# Fitting a nanobody to a Deinococcus DUF4926 protein

The target was a DUF4926 domain-containing protein from Deinococcus, possibly just one domain of it. Its site combined strands and loops, with greasy side chains lying among acidic ones and an arginine.

Target sequence: MTEWTSYAAGMELLDTVRLNQDLPNKGLRAGAVGVIVEVYTSPDYAYEVEFVNDDGSTNVMLPLRQEQLDPM

Starting nanobody, 124 residues: QVQLQESGGGLVQAGGSLRLSCAASGRTDGILLMGWFRQAPGKEREFVATVLASSGRLVYADFVKGRFTLSRDNAKNMVYLQMNSLKPEDTAVYYCGAPVIEPGPDERYATYYWGQGTQVTVSS

Structure prediction before any mutation:
């Protein structure tokens, strides 16, 4: 885990994260690994996450809420 | 498993330029991004600029404001940070950092690897 200091959530730009739920309409399963590429603060906090396949290639990118993500 | 080596730091006058280089070696196929972070004395390490390995997306910290440009050479596993219009507040140790997906049969995880750092000092 990175040594970057963050707020209580422990998530910030460029952190690696794991999806904690299935998103079948997006072709994603719990455990999918991604990188936070943008943080939105309005109207609420949201994280643009670039998800990667097992080989590191890009799968999909989409905005998610903190509760959908676990820090890695 | 992954080694990162920075170079290009030094002493420069305010308004000057430096070019930093980072070379990755070892098992580089799992690198998710490569980029630059910095730490000034008494401060926490902060993000500067990075490129995502697969998409090629460039991400810059707000304070960069177009003064720094990140580029990469995929064939050499190199990233470069061109730093222009340097200010005394840019004085810091600059680290190359990369999160790498670790091999494993079960749960996927990533480890951040760091270089030793290169000192950038900007005099007024």
């Amino acid at each position: 885990m990175t040594e970057w200091t963050s707020y209580a959530a422990g998530m910030e730009l460029l952190d690696t994260v794991r999806l904690n739920q299935d998103l079948p309409n997006k072709g994603l399963r719990a455990g999918a690994v991604g990188v936070i590429v943008e943080v939105y603060t309005s109207p609420d906090y949201a994280y643009e996450v670039e998800f990667v396949n097992d080989d590191g290639s890009t799968n999909v990118m989409l905005p998610l809420r903190q509760e959908q993500l676990d820090p890695m | 498993q992954v080694q990162l080596q920075e170079s290009g730091g030094g002493l420069v006058q305010a308004g000057g330029s430096l070019r930093l280089s980072c070379a990755a070696s070892g098992r580089t196929d799992g690198i998710l991004l490569m980029g630059w972070f910095r730490q000034a004395p008494g401060k926490e390490r902060e993000f500067v600029a990075t490129v995502l390995a697969s998409s090629g997306r460039l991400v810059y910290a707000d304070f960069v404001k177009g003064r720094f440009t990140l580029s990469r050479d995929n064939a050499k596993n190199m990233v470069y940070l061109q730093m222009n219009s340097l200010k005394p507040e840019d004085t810091a140790v600059y680290y190359c950092g990369a999160p790498v997906i670790e091999p494993g049969p079960d749960e996927r995880y990533a480890t951040y690897y760091w270089g030793q750092g290169t000192q950038v000092t900007v005099s007024s």

Residues are numbered sequentially along each chain, without an antibody scheme, and all mutations were in the nanobody. Every structure and every effect on binding came from a model's predictions, not from measurement.

## CDR2 and CDR3 around the target's charges

The first mutant, S55G with Y109E, ranked far lower than the starting design. The nanobody's Ser55 had hydrogen-bonded to target Glu50, while Tyr109 grazed target Arg18 and Met72. Glycine cannot make that side-chain bond, but the model could not place the mutant reliably, so the cause stayed uncertain.

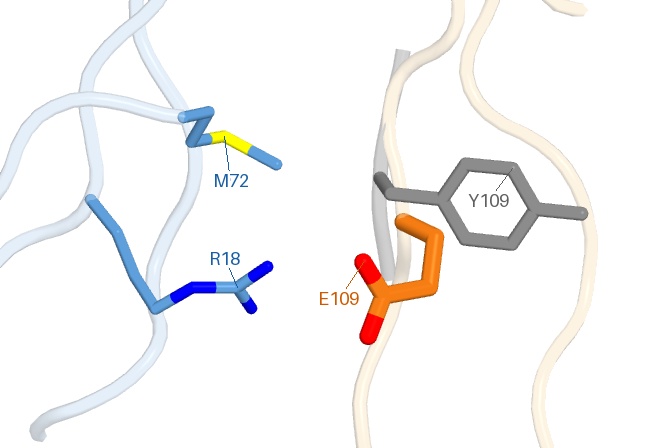
Y109E near Arg18 and Met72, with the old side chain gray, the new one orange and target residues blue. Throughout, dashed lines are the polar contacts of just the one model drawn; the description keeps to bonds found in a majority of the models.

P99L, Y109W and Y112H together underperformed in silico. In CDR3, Pro99 had rested on target Thr16, and Tyr112 had hydrogen-bonded to the backbone of target Leu14. No dependable complex emerged, though replacing a rigid proline and two tyrosines may have reshaped the loop.

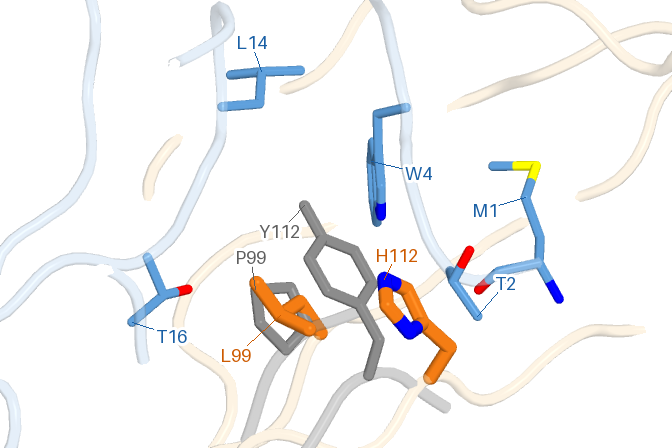
Y112H and P99L with target Trp4, Leu14 and Thr16.

S55K plus V59F was predicted to be tolerated, with no real gain, so the start remained the running best. Lys55 gave up the bond to target Glu50, but the nanobody's Ser54 picked one up. The larger Phe59 reached target Leu14 as well as Leu13, while framework contacts with both leucines thinned. Gains and losses apparently cancelled.

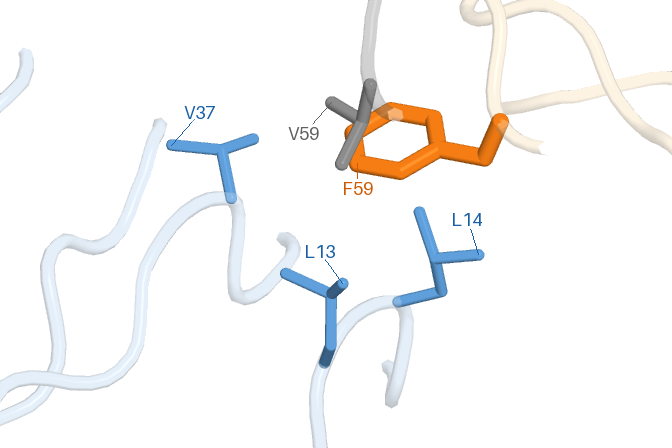
V59F beside target Leu13, Leu14 and Val37.

Pairing T50Y with R108W was expected to hurt. The nanobody's Thr50 had sat against target Leu14, and Arg108 had formed a salt bridge with target Asp54. The new binding mode was unresolved; either bulky ring might have been hard to accommodate.

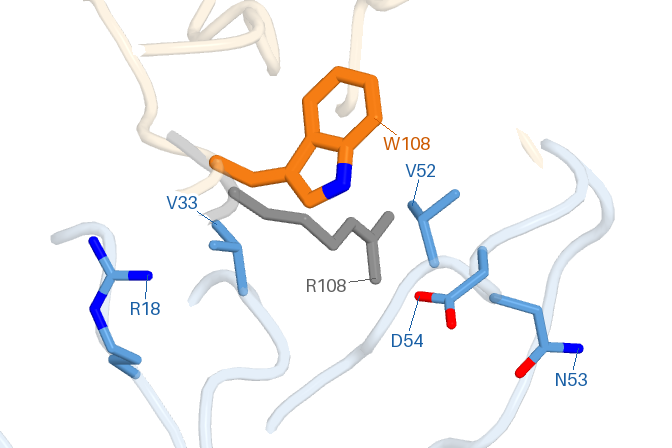
R108W among target Arg18, Val33 and Asp54.

A mutant carrying S55Y and Y112H was far less likely to bind, by the model, which found no convincing arrangement. Both mutations altered hydrogen-bonding residues, the partners of target Glu50 and the Leu14 backbone. Y112H had now appeared in two losing mutants, though never alone.

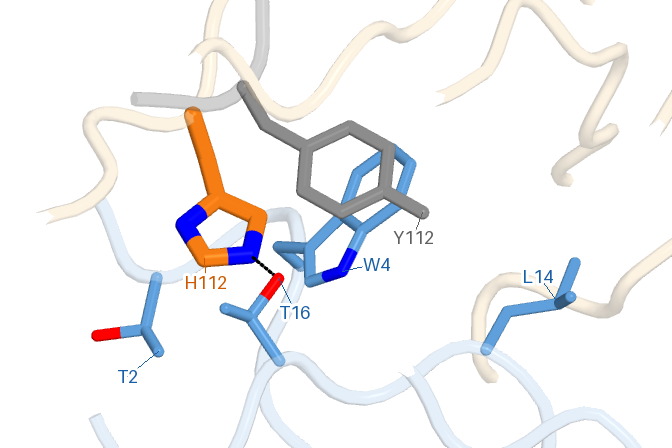
Y112H near target Trp4, Leu14 and Thr16.

S54E, I101R and R108Q were predicted to be very damaging as a set. The nanobody's Ser54 had hydrogen-bonded to target Thr58, Ile101 had brushed Val52, and Arg108 had paired with Asp54. The docking became uncertain, perhaps because a glutamate was poorly suited to the neighbourhood of target Glu50.

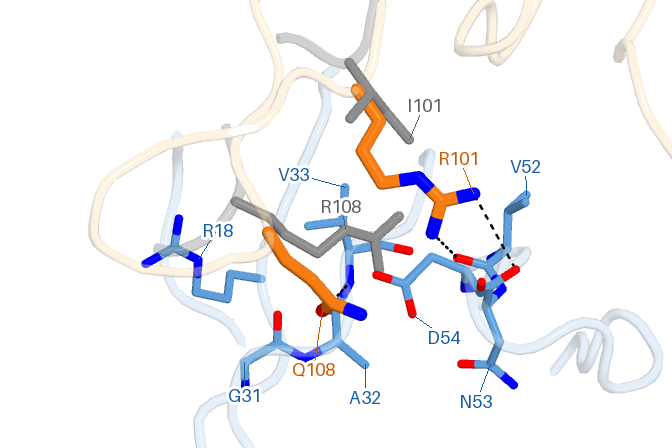
R108Q and I101R near target Arg18, Val33, Val52 and Asp54.

With S54A and R108P, the ranking hardly moved, and the start was kept. Ala54 lost the hydrogen bonds to target Thr58 but still nestled against it and Ser57. Pro108 lost the salt bridge yet preserved a backbone hydrogen bond to target Arg18. Neither the hydroxyl nor the charge appeared essential.

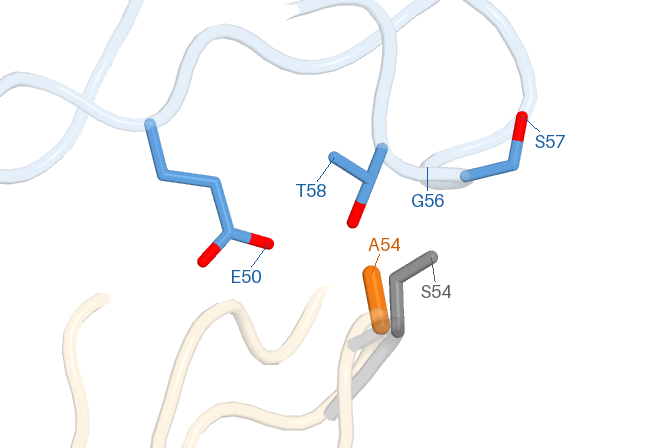
S54A beside target Glu50, Ser57 and Thr58.

## CDR3 along Thr16 and Met72

I101L with A110P ranked higher and became the running best. Where the nanobody's Ile101 had only skimmed target Val52, Leu101 settled against Val33. Pro110 kept alanine's contact with target Thr16 and added Met72, and its ring may also have stiffened the loop. This nonpolar packing plausibly outweighed losses elsewhere, including Tyr112's hydrogen bond, but the credit belonged to the pair.

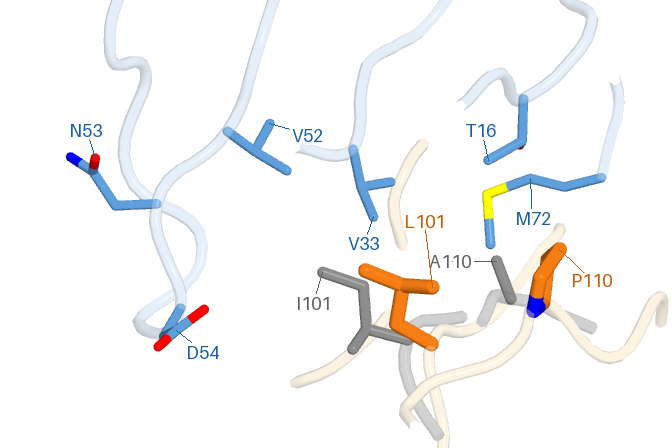
A110P and I101L with target Thr16, Val33 and Met72.

## CDR2 across Val35 and Val37

On that new background, G30S, L52R and R108V underperformed badly in silico, leaving no trustworthy pose. The nanobody's Gly30 had made no lasting contact, and Arg108 had bridged to target Asp54. Leu52 had covered target Val35, Val37 and Glu50, where a long, charged arginine may have been awkward despite the nearby acid.

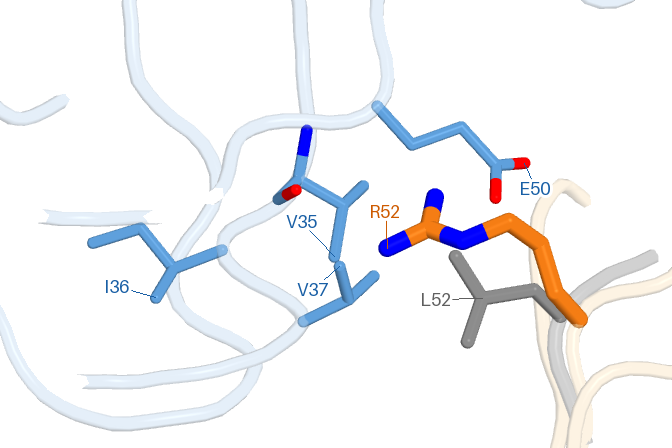
L52R, laid onto the earlier design's pose, near target Val35, Val37 and Glu50.

The model judged L52Q with R57Y much less likely to bind. Besides Leu52's packing, this put at risk the work of the nanobody's Arg57, which lay on target Val37 and formed a salt bridge with Glu38. Tyrosine could not supply that charge, although no reliable structure showed the consequences.

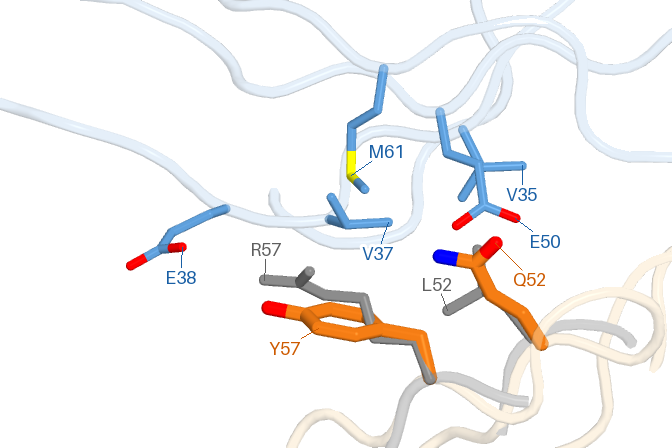
L52Q and R57Y, laid onto the earlier design's pose, by target Val35, Val37, Glu38 and Glu50.

S54Y plus R57N ranked far below the running best and could not be docked with confidence. The nanobody's small Ser54 had hydrogen-bonded to target Glu50 and Thr58, so tyrosine may have crowded that corner. Asparagine, meanwhile, lacked arginine's reach and charge for target Glu38.

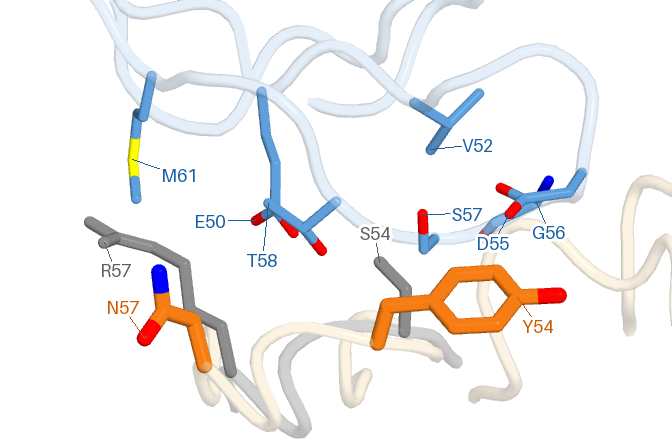
S54Y and R57N near target Glu50, Ser57, Thr58 and Met61.

## The edges of the site

R57S and E107L were expected to hurt severely. They removed the nanobody's charged partners for target Glu38 and Arg18, respectively, and no settled pose remained. Every replacement of Arg57 had fared poorly, which suggested its salt bridge mattered, though each came with another mutation.

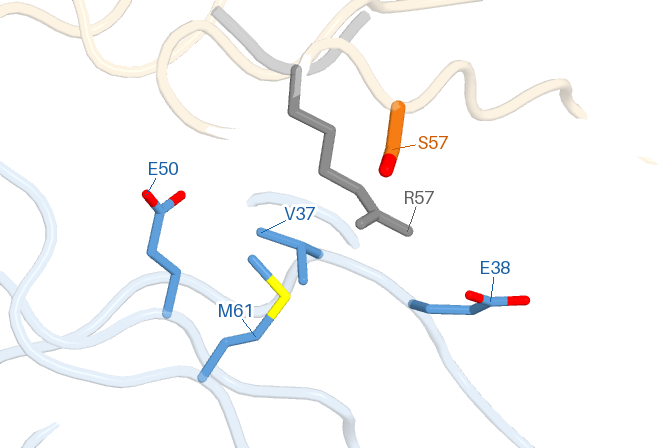
R57S near target Val37, Glu38 and Met61.

Combining Y109L with P110W was predicted to do heavy damage. The nanobody's Tyr109 had only brushed target Met72, while Pro110 had fitted against both it and Thr16. The placement was unclear, but a spot that accepted alanine and proline may have lacked room for tryptophan.

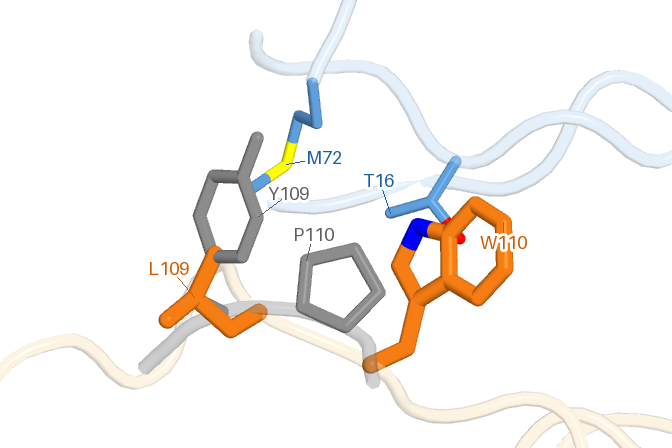
P110W and Y109L with target Thr16 and Met72.

For S55K with E107Y, the ranking fell steeply, and the model reached no firm pose. The mutations removed a hydrogen bond to target Glu50 and the salt bridge to target Arg18. Since S55K had been tolerated in another setting, losing the nanobody's Glu107 was the likelier culprit.

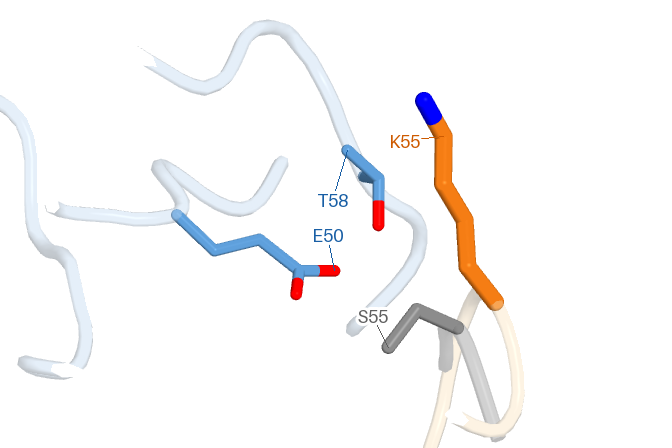
S55K near target Glu50 and Thr58.

## CDR1 and its neighbours over Leu14 and Val35

The L32Y and Y109W mutant underperformed by a wide margin in silico. The nanobody's Leu32 had lain against target Thr16 and Val35, with Tyr109 at the fringe of Met72. Larger rings might have disturbed the fit, but the predicted complex was too uncertain to say which.

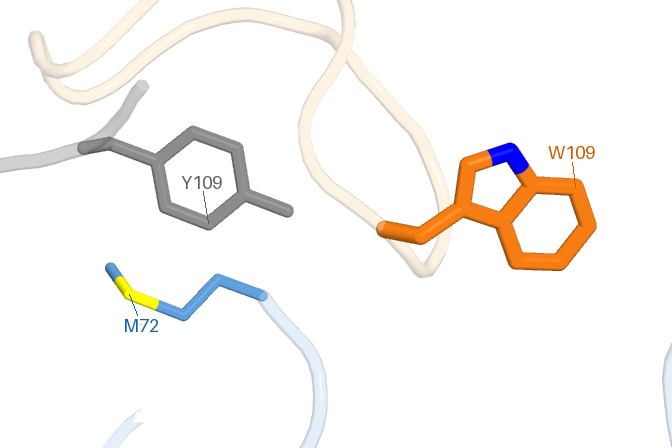
Y109W, laid onto the earlier design's pose, beside target Met72.

L33Y with L52Q was predicted to be advantageous and took over as the running best. The nanobody's Leu33 had simply touched target Leu14. Tyr33 kept that contact, extended to Val35 and hydrogen-bonded to the Leu14 backbone, a good use of a greasy ring with a polar tip. Gln52 retained leucine's packing on target Val35, Val37 and Glu50, and Tyr112 gained a bond to target Thr16. Glutamine's success here cast suspicion on R57Y in their earlier pairing.

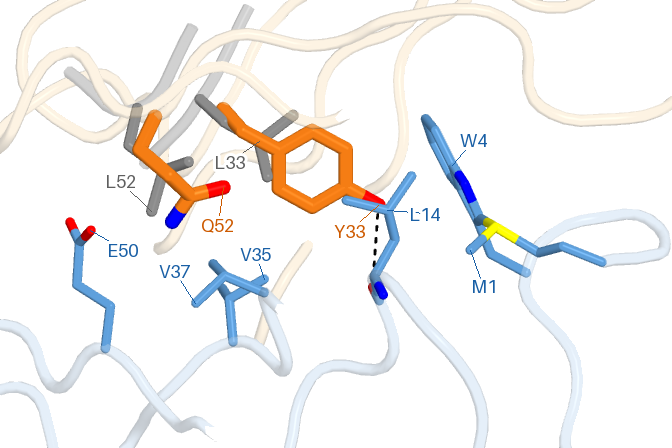
L52Q and L33Y with target Leu14, Val35, Val37 and Glu50.

Adding Y33R, S55N and G97R made binding far less likely, by the model, and no credible pose was found. Arginine replaced the ring that covered target Leu14 and Val35, plausibly a poor place for a charge. The nanobody's Ser55 had bonded to target Glu50, and Gly97, though without steady target contact, may have had little space to grow.

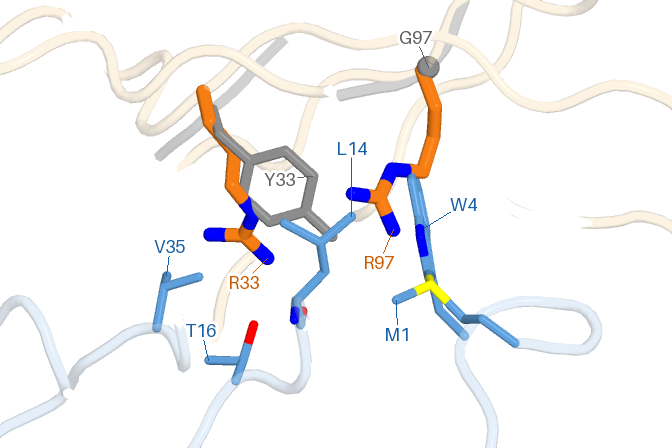
Y33R and G97R, laid onto the earlier design's pose, near target Leu14, Thr16 and Val35.

## Around the target's Asp54 and Glu50

R108M, Y112F and Y113F together outperformed the running best in silico and were carried forward. Met108 dropped the salt bridge but still lay against target Asp54 and kept the backbone bond to Arg18. Phe112 lost the bond to target Thr16, and position 113 had no steady contact before or after. The contacts did not explain the gain.

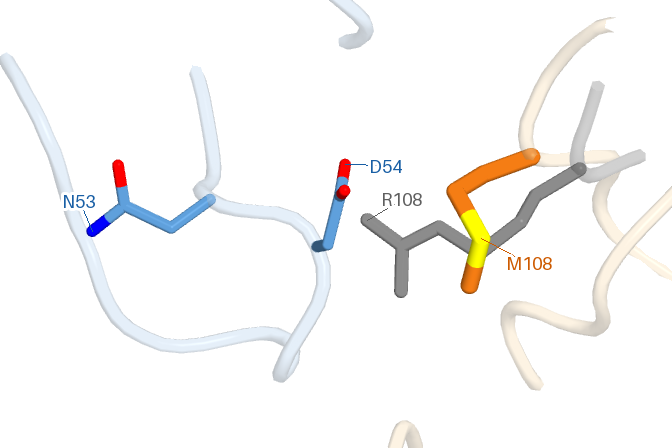
R108M beside target Asn53 and Asp54.

S55R with L101Q ranked much lower, without a well-defined complex. The nanobody's Ser55 had bonded to target Glu50, and Leu101 had by then been resting on target Asp54. Arginine's bulk or glutamine's polarity could have been responsible; a positive charge near Glu50 was evidently no guarantee of improvement.

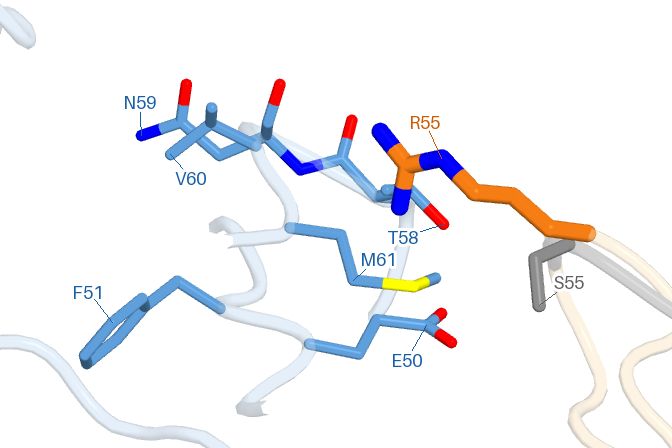
S55R, laid onto the earlier design's pose, near target Glu50, Thr58 and Met61.

## What this target wants

The best design combined L33Y, L52Q, I101L, R108M, A110P, Y112F and Y113F. It ranked far higher than the start, with a moderately confident predicted interface.

Final sequence: QVQLQESGGGLVQAGGSLRLSCAASGRTDGILYMGWFRQAPGKEREFVATVQASSGRLVYADFVKGRFTLSRDNAKNMVYLQMNSLKPEDTAVYYCGAPVLEPGPDEMYPTFFWGQGTQVTVSS

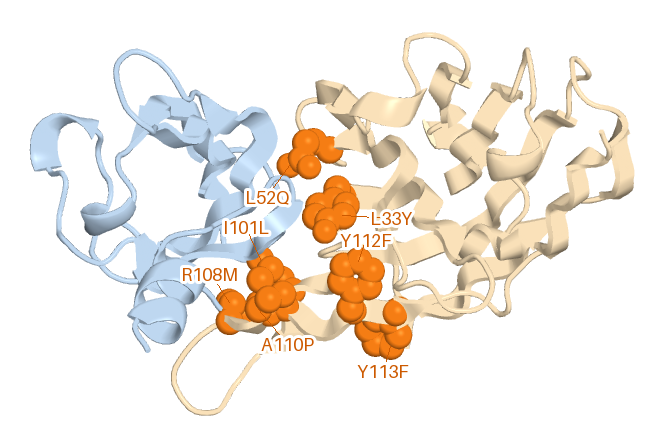
The whole final complex, with the target pale blue, the nanobody pale orange and side chains that differ from the start as orange spheres.

The predictions favored covering the target's Leu13, Leu14, Val35 and Val37 with mostly nonpolar side chains: the nanobody's Leu32, Tyr33, Phe47, Thr50 and Val59, with Tyr33 also bonding to the target backbone. Polar but uncharged Gln52, Ser54 and Ser55 suited the area around target Glu50 and Thr58, and Gln52 hydrogen-bonded to Glu50 in the final model.

They also favored keeping the nanobody's Arg57 opposite target Glu38 and Glu107 opposite target Arg18. Position 108 did not need a charge, and its backbone bond to Arg18 persisted with arginine, proline and methionine. Nonpolar Leu101 and compact Pro110 completed the CDR3 contact, alongside Tyr109 at target Met72.

The predictions disfavored mutants that broke the salt bridges at 57 or 107, put arginine at 33 or 52, or placed bulky rings at 32, 50, 54 or 110. Because mutations always came in groups, each of these position-by-position preferences remained an inference.